# Reading a helical target, one side chain at a time

Let us begin with a cysteine. It is the only one in our target, a WXG100 family type VII secretion target from Actinomycetes, and it sits on a helix among valines and alanines, a turn away from an arginine. Facing it is a minibinder of 93 residues.

The target's sequence is MAELVPNPLYVALRETLRTAEPMLTEVTNDFERQYRAFHSGRVWTGPVAQRFEEQLTLHHTRVRACADAVLSDLRRALANTPSEVTTEQARDIRARYGLS

Our starting binder is SLIDETIRVLERKKNHPAATPREKRLISEAIRAAKKRRDRPSSPLISEFFAPLYDELFQAIELAIESAIAATPEERRRHDEFIEMILSFLNAQ

Every structure here is modelled, and every effect on binding comes from computation rather than experiment.

The binder meets the target with its third and fourth helices. Each design alters the current lead, which for now is the starting sequence.

## 1. E56L and I86L

We replace two binder residues. E56, on helix 3, lies against the target's R62 and C66, and I86, on helix 4, against its F31. For this variant, binding to the target probably deteriorates. Both leucines keep those neighbours. Losing a negative charge beside an arginine could be the cost, but we cannot separate the replacements.

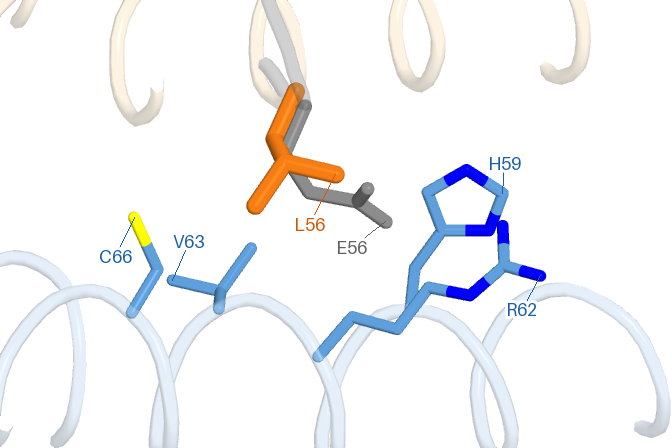
E56L beside the target's H59, R62, V63 and C66, with the old side chain gray, the new one orange and target residues blue. Only one of the repeated predictions is pictured each time, with dashes for its possible hydrogen bonds; some don't hold up in repeat predictions, and the text doesn't count them.

## 2. F50M and E74V

The binder's F50, on helix 3, rests on the target's V70, while E74, on helix 4, has no lasting partner. Versus the current lead, this variant is probably an equally good binder. Methionine grazes the target's L24 and V70, and valine brushes its R42. A flexible, greasy chain may be an adequate substitute for the ring, but the lead stays.

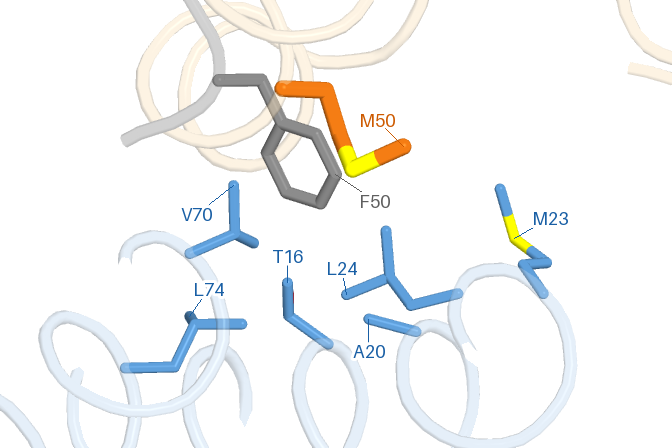
F50M among the target's A20, M23, L24 and V70.

## 3. L53V

Now to the cysteine. The binder's L53, on helix 3, sits against C66, and we shorten it to valine. The variant is predicted to bind less strongly than the current lead. Valine touches the target's L24 and C66, but the binder's F49 loses A77 and its F50 loses V70. Branching close to the backbone may disturb how this helix settles.

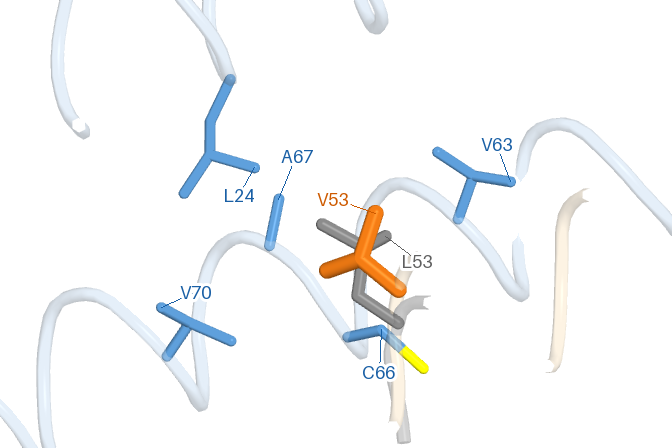
L53V with the target's L24, C66 and V70.

## 4. F89Y

Late in helix 4, the binder's F89 covers the target's M23 and V27, and we add a hydroxyl. According to the structural model, F89Y leaves binding essentially unaffected. Tyrosine keeps V27, leaves M23, and hydrogen-bonds to the target's D30 and the backbone of E26. Those bonds may only repay the water they displace, and we keep phenylalanine.

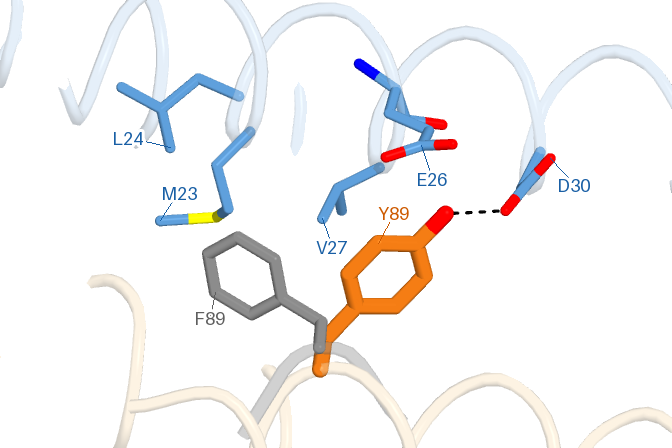
F89Y near the target's M23, E26, V27 and D30.

## 5. F50R

Back at the binder's F50, the ring on the target's V70 becomes arginine. This variant is expected to be a much weaker binder than the current lead. No reliable pose emerges, so we have no new contacts to read. Since methionine is tolerated, the likely trouble is a charge on a hydrophobic patch.

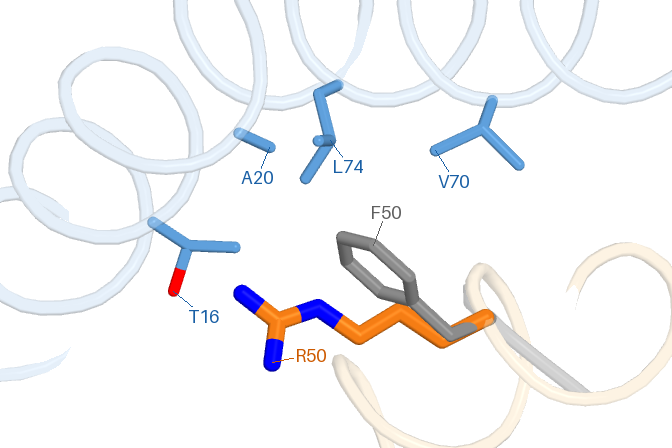
F50R with the target's T16, A20, V70 and L74.

## 6. E56D and L63I

Here are two conservative replacements on helix 3: E56 meets the target's R62 and C66, and L63 meets its H59. For this variant, binding probably deteriorates sharply. The model cannot place the binder with confidence. Aspartate keeps the charge but has less reach, and isoleucine branches earlier than leucine; either could be responsible.

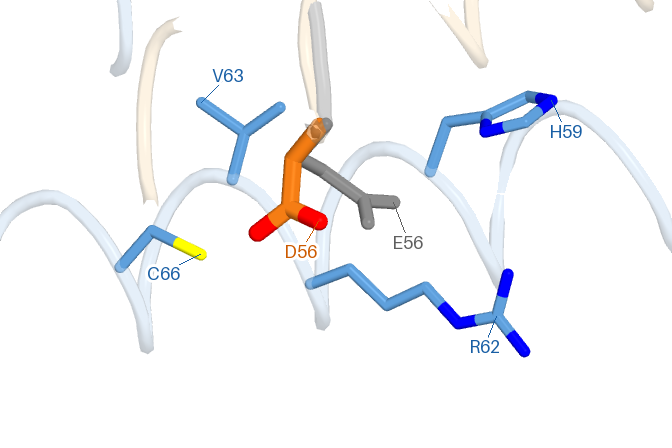
E56D, laid onto the earlier design's pose, beside the target's H59, R62, V63 and C66.

## 7. Y54F and L63F

Two positions on helix 3 become phenylalanine. The binder's Y54 has no regular partner, and L63 leans on the target's H59. Versus the current lead, this variant is probably the stronger binder, and it takes over. F63 lies against the target's F52 and Q55, and the binder's F50 picks up L24. Since F54 remains out of contact, the new aromatic pairing is the likelier explanation, though it is not tested alone.

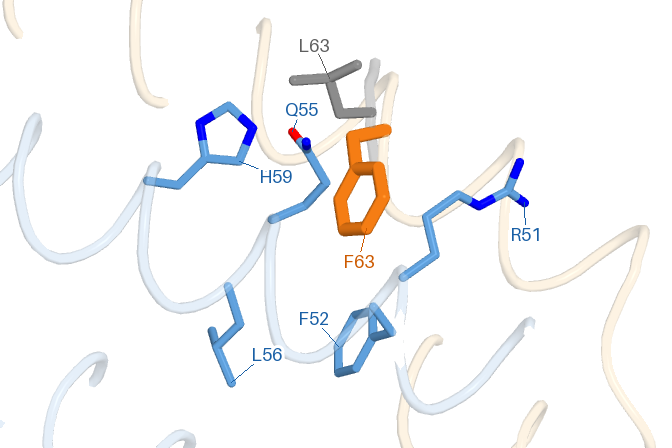
L63F among the target's F52, Q55, L56 and H59.

## 8. P52Q

The binder's P52, a proline within helix 3, just brushes the target's C66. With glutamine there, the variant is predicted to bind less strongly than the current lead. Glutamine makes fuller contact with C66, yet the binder's F50 loses M23, and its E56 loses a hydrogen bond to the target's H59. Perhaps proline shapes the helix in a way that positions those neighbours.

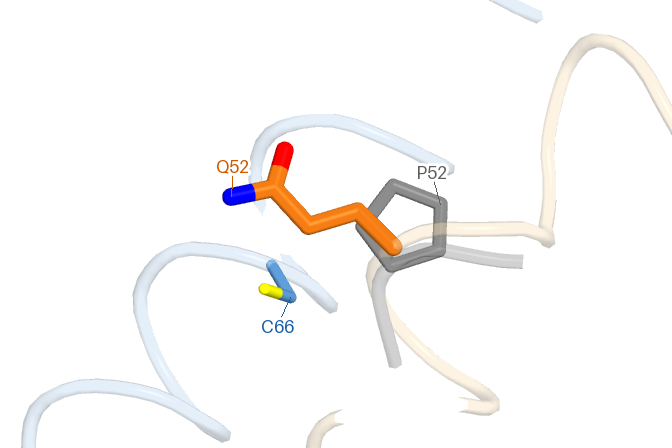
P52Q next to the target's C66.

## 9. A60V

Further along helix 3, the binder's small A60 faces the target's H59. According to the structural model, A60V increases binding, so we carry it forward. Valine keeps H59 and also reaches the target's F31. The binder's L57 trades F31 for V63, and its I86 also leaves F31. The extra methyl groups plausibly fill spare room between the helices.

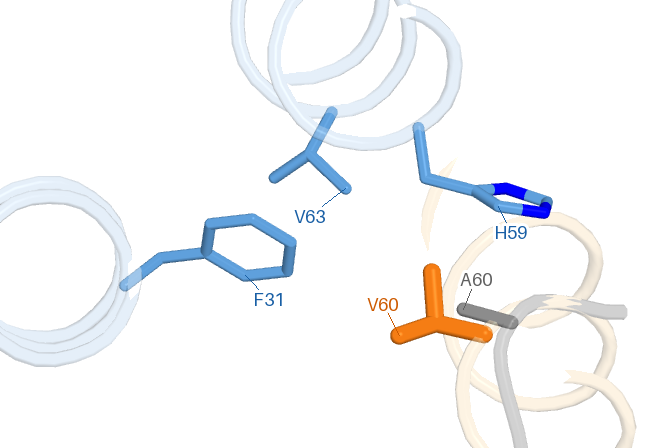
A60V with the target's F31, H59 and V63.

## 10. I69A and H79F

The binder's I69, on helix 3, makes no sustained contact, while H79, on helix 4, touches the target's F38 and F52. In predicted binding, this variant is no different from the current lead, which stays. Alanine finds no partner, and phenylalanine retains only F38. Could the replacements be cancelling each other?

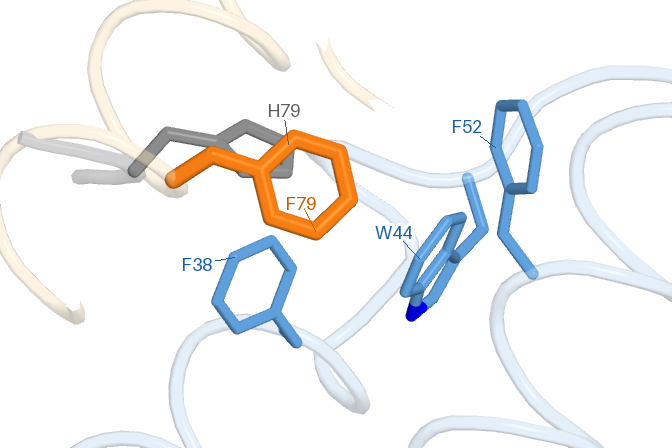
H79F near the target's F38, W44 and F52.

## 11. H79F

We now take H79F alone, again replacing the histidine against the target's F38 and F52. For this variant, binding probably persists unchanged, so cancellation looks unlikely. The ring touches the target's F38, V48 and F52, but the binder's F63 loses L56 and its F82 loses F38. Contacts seem merely redistributed, and histidine stays.

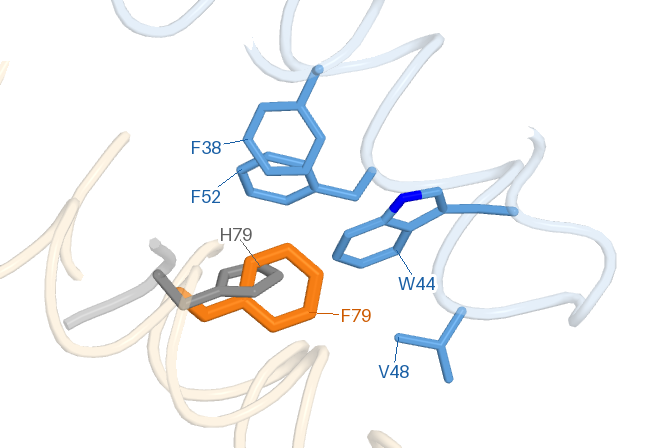
H79F among the target's F38, W44, V48 and F52.

## 12. L53M and E56H

On helix 3, the binder's L53 rests on the target's C66, while E56 hydrogen-bonds to H59 and lies along R62 and V63. Versus the current lead, this variant is probably by far the weaker binder. Methionine meets the target's C66 and A67; histidine meets R62 and C66, without the hydrogen bond. The missing glutamate is a suspect, although methionine may share the blame.

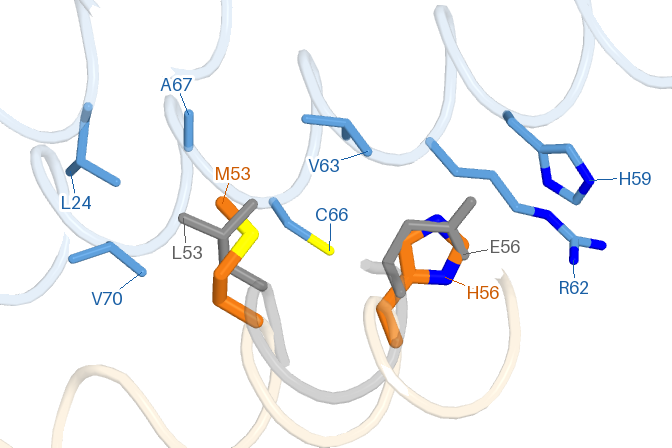
L53M and E56H with the target's H59, R62, C66 and A67.

## 13. Q59R and A71S

The binder's Q59, on helix 3, skims the target's H59 and R62, and A71 sits in a loop without a steady partner. The variant is predicted to bind more strongly, and becomes the current lead. Arginine only grazes the target's H59, and serine finds no partner either. The contacts do not explain this gain.

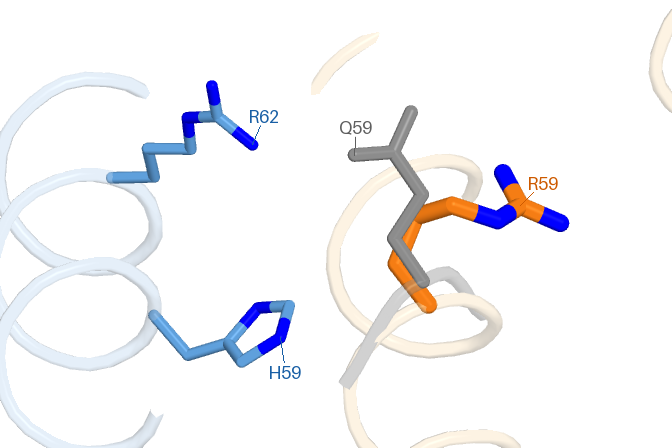
Q59R beside the target's H59 and R62.

## 14. E56S

This time the binder's E56 changes alone, from a glutamate bonded to the target's H59 and lying against R62 and V63 to a serine. According to the structural model, E56S greatly decreases binding. No dependable pose is found. Taken with the paired leucine, aspartate and histidine replacements, this suggests that the site wants both glutamate's length and its charge.

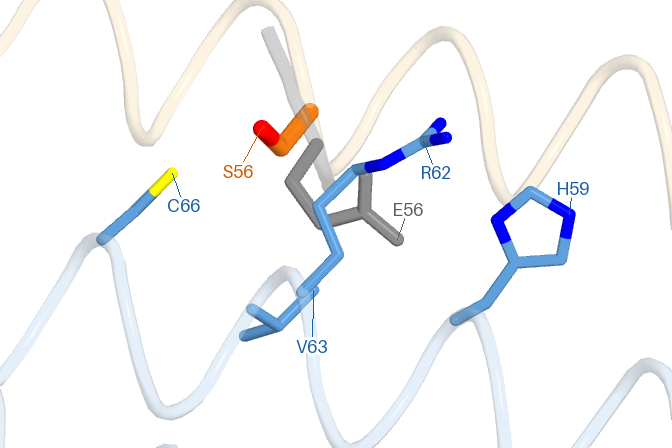
E56S with the target's H59, R62, V63 and C66.

## 15. A64L

The binder's A64, on helix 3, has no consistent contact with the target. The A64L variant is expected to be a stronger binder than the current lead, and we adopt it. Leucine itself only brushes the target's F38, but the binder's L57 regains F31 and its M85 gains Q34. The benefit may be indirect, through better seating of both helices.

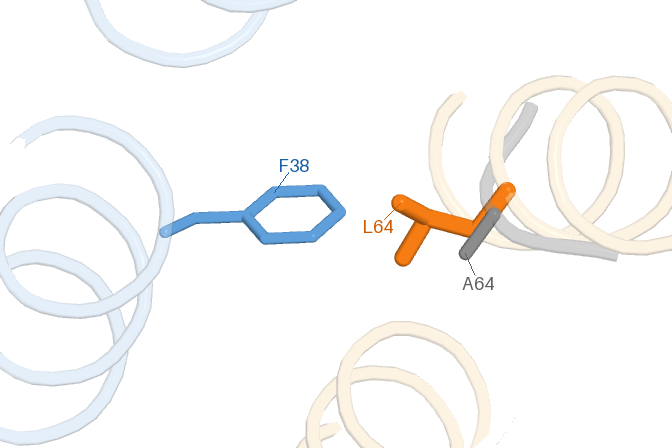
A64L near the target's F38.

## 16. F82D

On helix 4, the binder's F82 nestles among the target's F31, Q34, F38 and L56. For the F82D variant, binding probably deteriorates severely. Aspartate hydrogen-bonds to Q34 but gives up the ring's packing, and the binder's R78 and H79 both lose F38. One polar bond apparently cannot pay for a charge in a largely hydrophobic hollow.

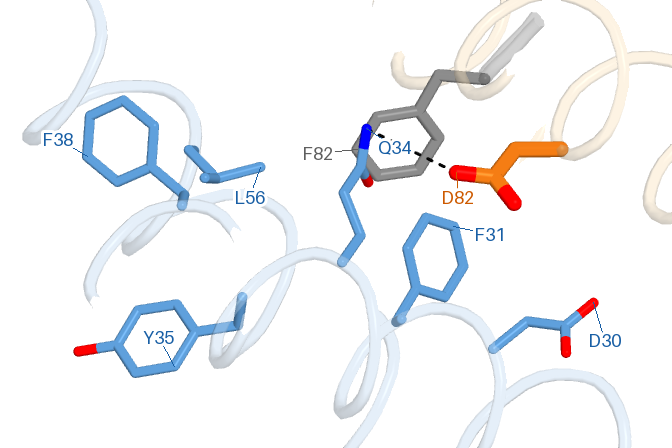
F82D among the target's F31, Q34, F38 and L56.

## 17. F49M

The binder's F49, on helix 3, spans the target's L13, D73, L74 and A77. Versus the current lead, the F49M variant is probably the weaker binder. Methionine holds only L74, and the binder's F50 loses A20. Being hydrophobic seems insufficient here; the patch appears to need the breadth of a ring.

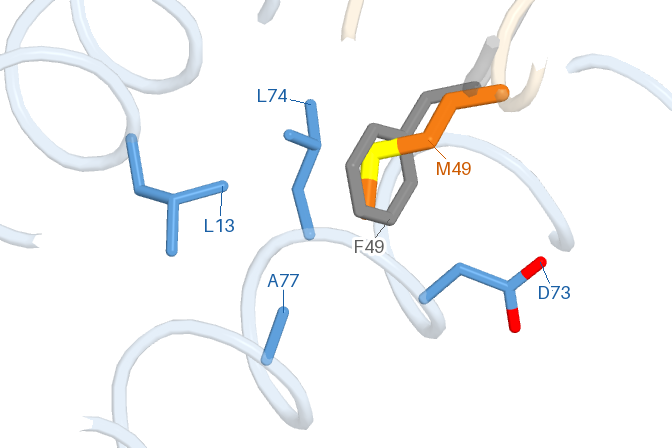
F49M with the target's L13, D73, L74 and A77.

## What this target wants

Our best binder is design 15, carrying Y54F, Q59R, A60V, L63F, A64L and A71S. It is predicted to bind far better than the start, with a confidently modelled interface.

Its sequence is SLIDETIRVLERKKNHPAATPREKRLISEAIRAAKKRRDRPSSPLISEFFAPLFDELFRVIEFLIESAIASTPEERRRHDEFIEMILSFLNAQ

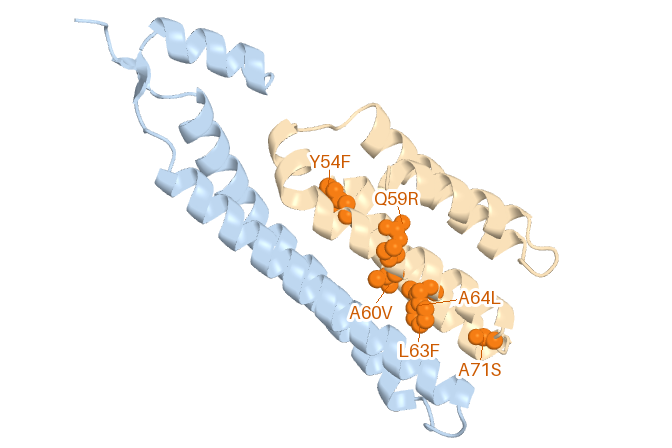
The final complex, with the target pale blue, the binder pale orange and side chains that differ from the start as orange spheres.

The predictions favor a long hydrophobic face with one well-placed acid. On binder helix 3, that means a broad ring at 49 against the target's L13 and L74, a large nonpolar residue at 50, leucine at 53 on the cysteine, and proline kept at 52. Position 56 wants glutamate, beside the target's H59 and R62. Beyond it, modest added bulk is favored: valine at 60, leucine at 64 and probably phenylalanine at 63.

On helix 4, the predictions favor phenylalanine at 82, between the target's F31 and F38, while positions 79 and 89 each accept an alternative ring. They argue against arginine at 50, aspartate at 82, shrinking 49 or 53, and any of the substitutes tried for the glutamate at 56.